# Substitutions in an antibody against glycine cleavage system H protein

The target was bacterial glycine cleavage system H protein: MKVLEGLKYSKEHEWVKVLEDNKVSVGITDFAQDELGDIVFVNLPAVGQEIKVGETLASLESVKSASDVYSPVSGKVVEVNEKLKNSPEIINDDPYGEGWIAVIELSDVSVLDTLMSAEEYKQFIGE

The starting antibody Fv, numbered sequentially along each chain: VH: QVQLVQSGAEVKKPGASVKVSCKAFGYTFLLHDIHWVRQAPGQGLEWVGWIKIRRGKTNYAQKFQGRVTMTRDTSISTAYMELSRLRSDDTAVYYCARDAIVIPLLGIWGQGTMVTVSS VL: DIQMTQSPSSVSASVGDRVTIACRASESVVKLLNWYQQRPGKAPQLLIYAASNLQSGVPSRFSGSGSGTDFTLTINSLQPEDFATYYCQQYGRGRVTFGGGTKLEIK

Modelled complex:
Amino acid sequence: MKVLEGLKYSKEHEWVKVLEDNKVSVGITDFAQDELGDIVFVNLPAVGQEIKVGETLASLESVKSASDVYSPVSGKVVEVNEKLKNSPEIINDDPYGEGWIAVIELSDVSVLDTLMSAEEYKQFIGE
Amino acid sequence: QVQLVQSGAEVKKPGASVKVSCKAFGYTFLLHDIHWVRQAPGQGLEWVGWIKIRRGKTNYAQKFQGRVTMTRDTSISTAYMELSRLRSDDTAVYYCARDAIVIPLLGIWGQGTMVTVSS
Amino acid sequence: DIQMTQSPSSVSASVGDRVTIACRASESVVKLLNWYQQRPGKAPQLLIYAASNLQSGVPSRFSGSGSGTDFTLTINSLQPEDFATYYCQQYGRGRVTFGGGTKLEIK
């Protein structure tokens, strides 16, 4: 399983990429997309939506099951990946790149310090 | 106040089952997983397993596989641990503990439930 | 499962002393290592998470250090309320393991 250096990770298998001081992009890890299998539908959040840590940011449907993507941070959704509406398989193909789900403007940047590093996440999943 | 309140002490005979409850207060029950940890008299802490509250997925320590069942009732914000085919060495205090949402730690613990298994 | 070994199993100390408790993992846990305090008759309480981060409300005389396999909890200037049992805990591979505990007794 690929774990990308320089990102932050949650125990629910979401990644966080810092874009600017107070903005992050969020997606699911390579581990999570592999466990889910082929993704056939993504229910994206609304731009402007307020989100708290642990709340459902998106829902994914795969050929195996349905799963929620939980927000690893609190803030406001300022952008969503509209490509996923017609091409949800991008999450399987490029989970850390084009498979991003939402951009969130953080309400509290200190949460980034509590998330796992790539090395910690590798140990957490047993790599 | 964030707290976990457990059911009262139980006395059981070998071969019986026990079901301990853990009621959550002061937070959104669905957001946090619940762990169960036991402690035999004079002994250390022993992890029994966890339950993911949203979907009910469980993970049990190998020692308890086949004897433990963890469930929850989200309508009353309560988690349960049932241990079957009790033996005298199952005598312990059983704790529930709340996991954090995004980082792996057990920050909130119930008061503990003493389960005594004696003939 | 990853095994956690604590040392010493018990220690006697006086109020005002500095105490160091060690925890060793059977394989690297990076920094996924937590410390708990348990006072007699009470539930455990989180002190330190991710090796070195002090939980909110925990006095600054407590500190944690280490990474990989070797970890240390240090208590500077012991207070009467610090006489308790201390446990390390790892949470890797979706599973939890506690150390055997270190009982800190008044001398």

All structures and binding effects here were computed, and none was tested experimentally.

Mutant 1. With heavy Ala100→Gln + light Lys31→Asn, predicted affinity worsened against the starting design, which remained the reference. Heavy position 100 still only grazed target Lys11. Light Asn31 packed against target Glu120, while light Leu32 lost contact with target Met116. Removing a positive charge beside the glutamate may have hurt, but neither substitution was tried alone.

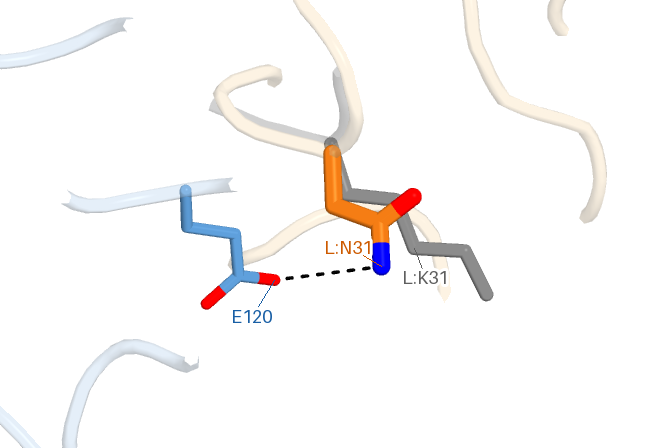
Light Lys31→Asn beside target Glu120, with the old side chain gray, the new one orange and the target residue blue. These views use one predicted model apiece and draw its polar contacts as dashes; the discussion ignores those that don't recur across predictions.

Mutant 2. In the prediction, light Gly92→Asp seemed to bind far less strongly than the reference. The glycine had brushed target Gln123 and Phe124, and the mutant could not be placed reliably on the target. There may have been too little room for a charged side chain, or the loop may have needed glycine's flexibility.

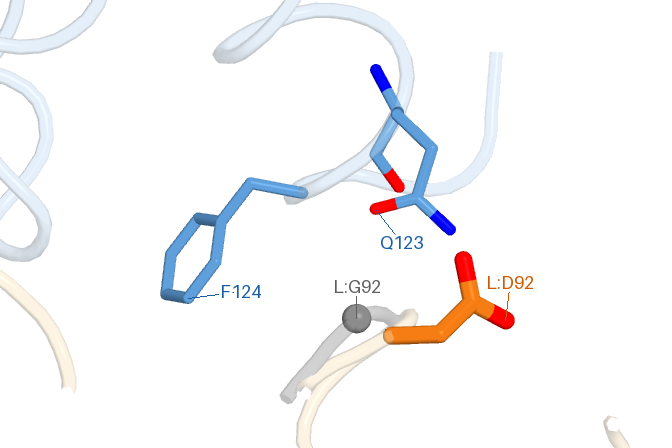
Light Gly92→Asp laid onto the reference pose, near target Gln123 and Phe124.

Mutant 3. Light Val30→Thr was a predicted regression from the reference. Valine had rested against Glu119, Glu120 and Gln123 on a target helix, and threonine kept only the glutamate contacts. The two side chains have similar shapes, which suggested that a methyl group suited this surface better than a hydroxyl.

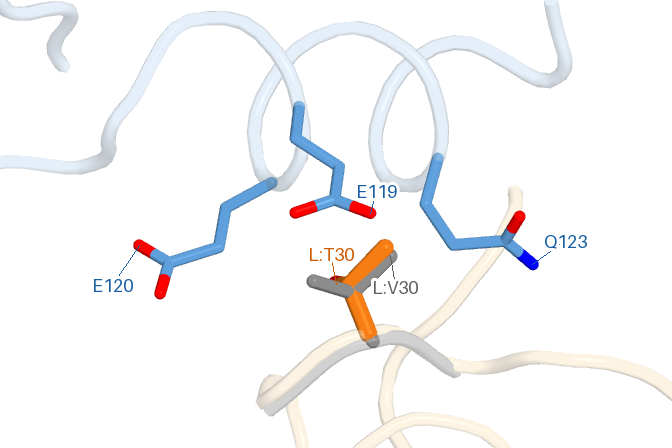
Light Val30→Thr with target Glu119, Glu120 and Gln123.

Mutant 4. Per the model, light Val29→Glu probably lowered affinity sharply. Valine had only skimmed target Gln123, and no dependable pose emerged for the mutant. This position often points inward to support the first light-chain loop, so a charge may have disturbed the loop's shape.

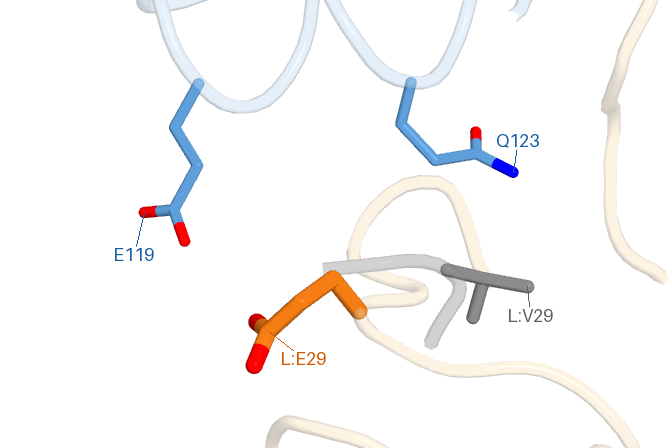
Light Val29→Glu overlaid on the reference pose, near target Glu119 and Gln123.

Mutant 5. With light Lys31→Arg included, the binder was expected to track the reference closely. Lysine had scarcely reached target Glu120, whereas arginine packed against it and formed a salt bridge. Exposed ion pairs often gain little because water competes for both charges, which may have applied here. Lysine stayed.

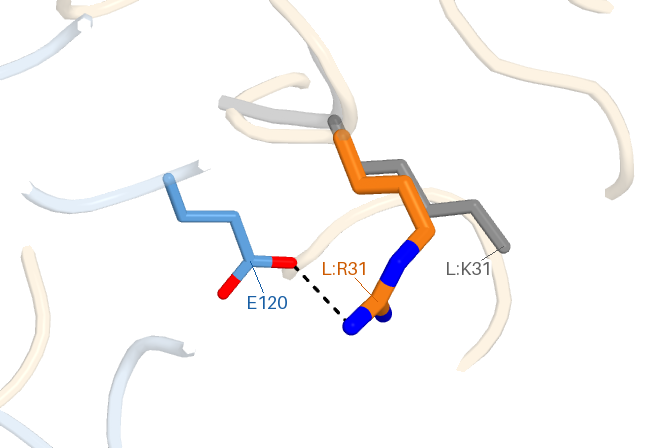
Light Lys31→Arg beside target Glu120.

Mutant 6. With heavy Val102→Trp, predicted affinity worsened greatly. Valine had nestled among target Ser10, Pro72 and Leu115, with a backbone hydrogen bond to Lys11. Tryptophan kept those contacts and added target Glu12, Val53, Gly54 and Ser71, while heavy Ile103 switched from target Thr114 to Met116. Despite touching more of the target, the large ring probably crowded the site.

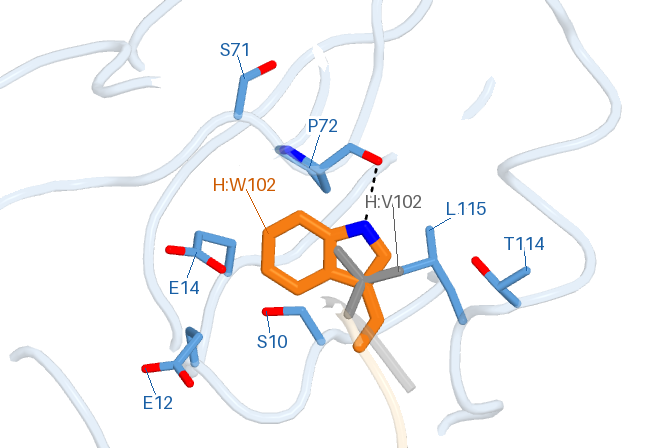
Heavy Val102→Trp among target Ser10, Glu12, Ser71, Pro72 and Leu115.

Mutant 7. As modeled, light Gln90→Asn seemed to bind about as strongly as the reference and was not kept. Glutamine had made no lasting target contact, and the shorter amide only brushed target Gln123, consistent with a position that contributed little directly.

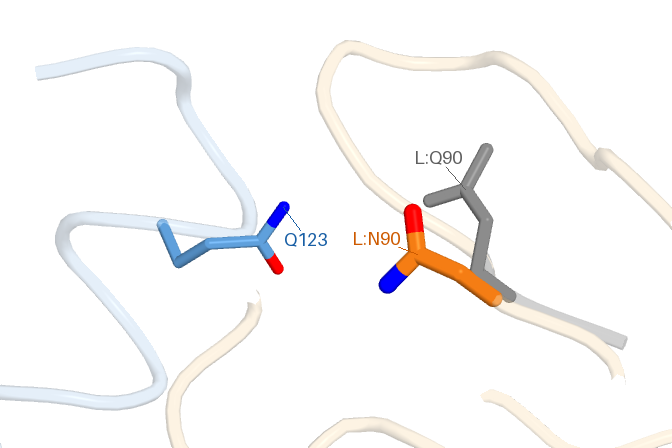
Light Gln90→Asn near target Gln123.

Mutant 8. Heavy Ile101→Asp was a large predicted regression from the reference. Isoleucine had covered Val53 and Gly54 in a target loop. Aspartate kept only the Val53 contact, and heavy Val102 lost target Ser10. The likely cost was stripping water from a carboxylate against a nonpolar patch.

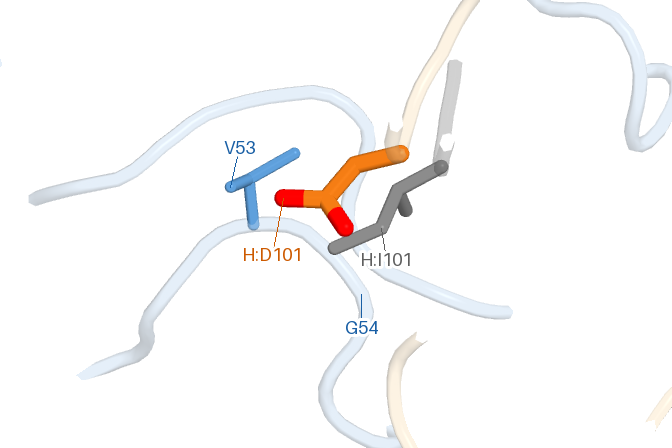
Heavy Ile101→Asp with target Val53 and Gly54.

Mutant 9. Per the model, light Gly94→Met probably boosted affinity, and this mutant became the reference. Glycine had hardly met target Phe124. Methionine packed against target Phe31, Phe124 and Ile125, and its backbone hydrogen-bonded to that of Phe124. Its flexible, nonpolar side chain appeared well suited to this cluster of hydrophobic helix residues.

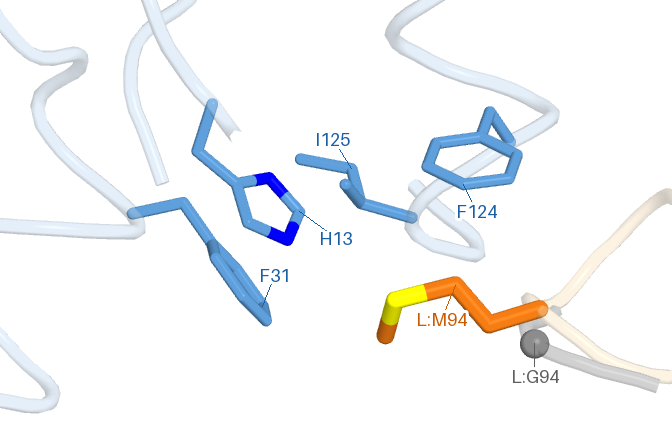
Light Gly94→Met with target His13, Phe31, Phe124 and Ile125.

Mutant 10. With light Arg93→Gly included, the binder was expected to underperform the reference. Backbone hydrogen bonds to target Gln123 and Phe124 survived, although heavy Pro104 lost its packing against target Lys11. The local contacts did not explain the decline, but glycine may have loosened the loop.

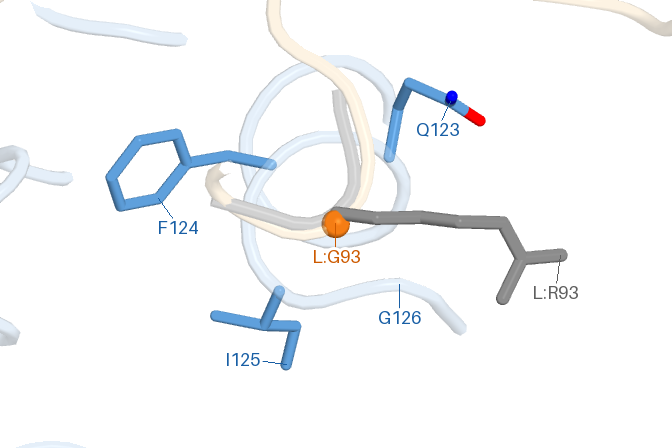
Light Arg93→Gly beside target Gln123, Phe124, Ile125 and Gly126.

Mutant 11. With heavy Pro104→Asp, predicted affinity worsened. Proline had leaned against target Lys11 and Phe124. Aspartate traded that packing for a salt bridge to the lysine, which also gained a hydrogen bond from the heavy Ala100 backbone. These polar contacts apparently did not make up for the lost nonpolar surface, perhaps because heavy Asp33 and Asp99 already supplied negative charge nearby.

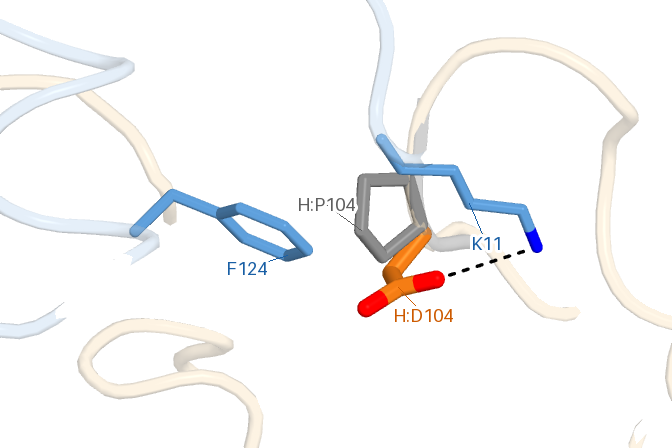
Heavy Pro104→Asp with target Lys11 and Phe124.

Mutant 12. In the prediction, heavy Arg55→Lys + heavy Val102→Gln seemed to bind about as strongly as the reference, and neither substitution was kept. Both residues at heavy position 55 merely grazed target Ala66. Heavy Gln102 retained the backbone bond to target Lys11 and the packing against Leu115, added Val53, and exchanged packing against Pro72 for a hydrogen bond to its backbone. The site appeared to tolerate a slim polar side chain, though the two substitutions could have offset each other.

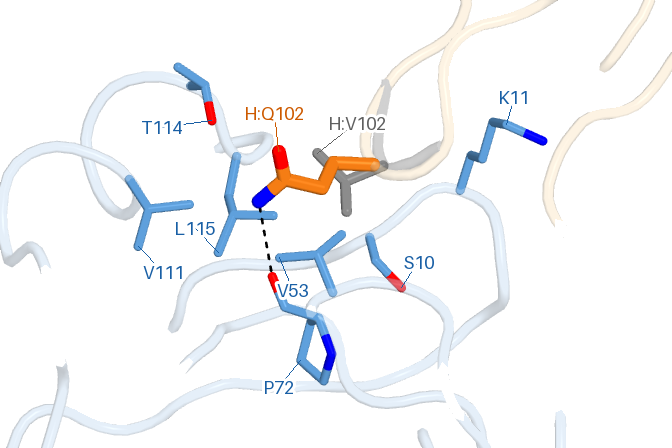
Heavy Val102→Gln among target Lys11, Val53, Pro72 and Leu115.

Mutant 13. Light Val29→Ile + light Tyr91→Trp was a predicted improvement on the reference and replaced it. Light Ile29, like valine, only skimmed target Gln123. Light Trp91 kept tyrosine's contact with target Phe124 and also reached Met116. Elsewhere, heavy Ile103 gained packing against target Met116, and heavy Arg54 hydrogen-bonded to target Thr56. Broader aromatic coverage was a plausible cause, but the isoleucine may also have helped by supporting its loop.

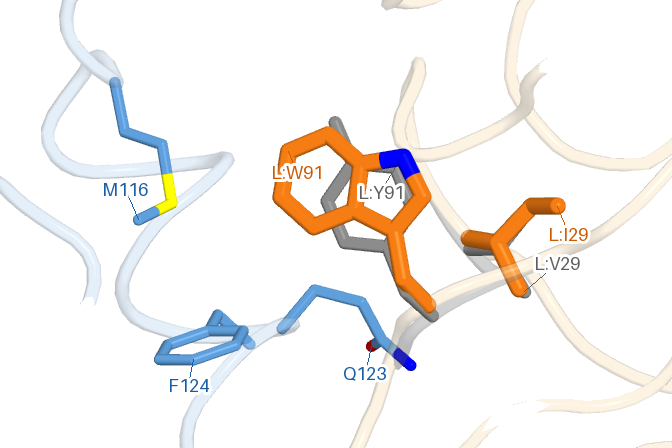
Light Val29→Ile + light Tyr91→Trp with target Met116, Gln123 and Phe124.

Mutant 14. Per the model, light Arg93→Gly, repeated on the new reference, probably lowered affinity steeply. This time the backbone hydrogen bonds to target Gln123 and Phe124 gave way to faint contact, and heavy Arg54 lost its bond to target Thr56. Both glycine mutants fit the idea that a more flexible loop held its binding shape less readily.

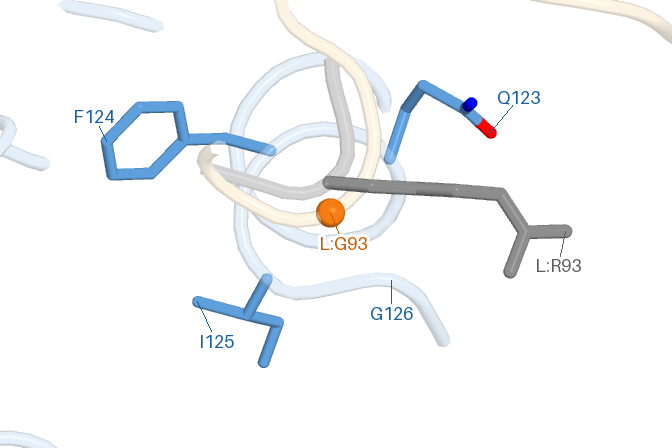
Light Arg93→Gly near target Gln123, Phe124, Ile125 and Gly126.

Mutant 15. With light Arg93→Lys in place, the binder was expected to track the reference closely, so arginine stayed. Lysine preserved the backbone bonds to target Gln123 and Phe124. Heavy Arg54 again lost its bond to target Thr56, suggesting that this loss alone had not caused glycine's penalty. Either long, basic side chain seemed able to support the backbone pairing.

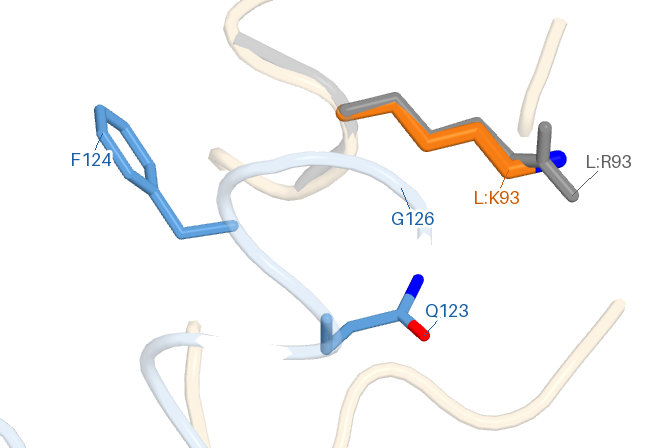
Light Arg93→Lys with target Gln123, Phe124 and Gly126.

Mutant 16. With the reversion light Met94→Gly, predicted affinity worsened. The backbone hydrogen bond to target Phe124 remained, but the packing against target Phe31, Phe124 and Ile125 disappeared. This suggested that methionine's side chain mattered in its own right, and it was retained.

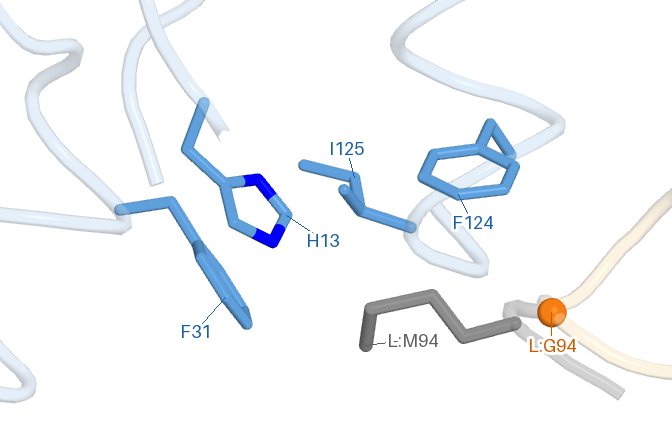
Light Met94→Gly with target His13, Phe31, Phe124 and Ile125.

Mutant 17. As modeled, heavy Pro104→Ile seemed to bind more strongly than the reference and was carried forward. Both residues packed against target Lys11. Heavy Val102 gained target Ser10, while heavy Ile101 lost target Gly54, heavy Ile103 lost target Met116, and light Val30 lost target Gln123. These shifts did not clearly explain the gain. Isoleucine may have fit the lysine's hydrocarbon stem better, or released a backbone constraint while keeping the position nonpolar.

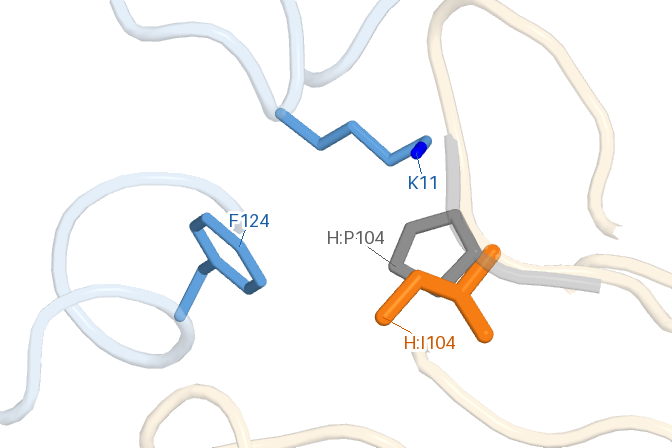
Heavy Pro104→Ile with target Lys11 and Phe124.

The best design combined heavy Pro104→Ile + light Val29→Ile + light Tyr91→Trp + light Gly94→Met. It was predicted to bind far better than the starting antibody, and its interface was modeled with confidence.

Its sequence: VH: QVQLVQSGAEVKKPGASVKVSCKAFGYTFLLHDIHWVRQAPGQGLEWVGWIKIRRGKTNYAQKFQGRVTMTRDTSISTAYMELSRLRSDDTAVYYCARDAIVIILLGIWGQGTMVTVSS VL: DIQMTQSPSSVSASVGDRVTIACRASESIVKLLNWYQQRPGKAPQLLIYAASNLQSGVPSRFSGSGSGTDFTLTINSLQPEDFATYYCQQWGRMRVTFGGGTKLEIK

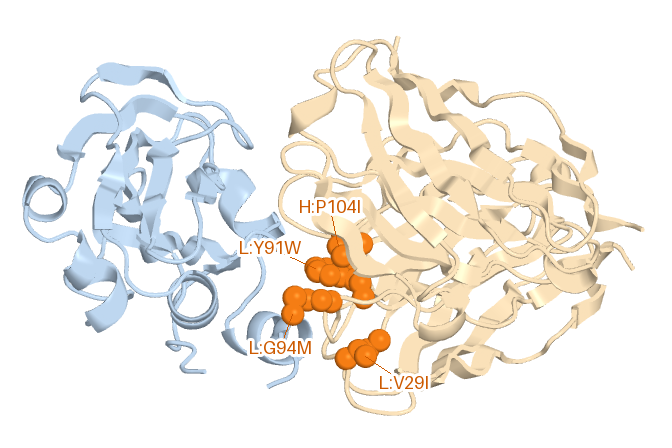
The final complex, with the target pale blue, the binder pale orange and the side chains that differ from the start as orange spheres.

On the heavy chain, the predictions favored charge pairing supported by modestly sized nonpolar side chains. In the final model, heavy Asp33 and Asp99 paired with target Lys11, heavy Lys52 with target Glu12, and heavy Arg54 met target Gly54, Thr56 and Tyr70, although none of these binder positions was varied. Heavy Arg55 reached target Asp68 only in some models. Isoleucine was preferred at heavy 101 against target Val53 and at heavy 104 against target Lys11. Compact heavy Val102 fit among target Ser10, Pro72 and Leu115 while bonding to the Lys11 backbone.

On the light chain, the predictions favored hydrophobic cover around target Phe124, supplied by Leu32, Met94 and Trp91, the last tried only together with Ile29. They also favored valine at light 30 along the target helix, glycine at light 92, and arginine or lysine at light 93, whose backbone paired with the target's. They argued against acidic residues at heavy 101 and 104 or light 29 and 92, tryptophan at heavy 102, threonine at light 30, and glycine at light 93 or 94. An added salt bridge or a larger footprint was not enough by itself to improve predicted binding.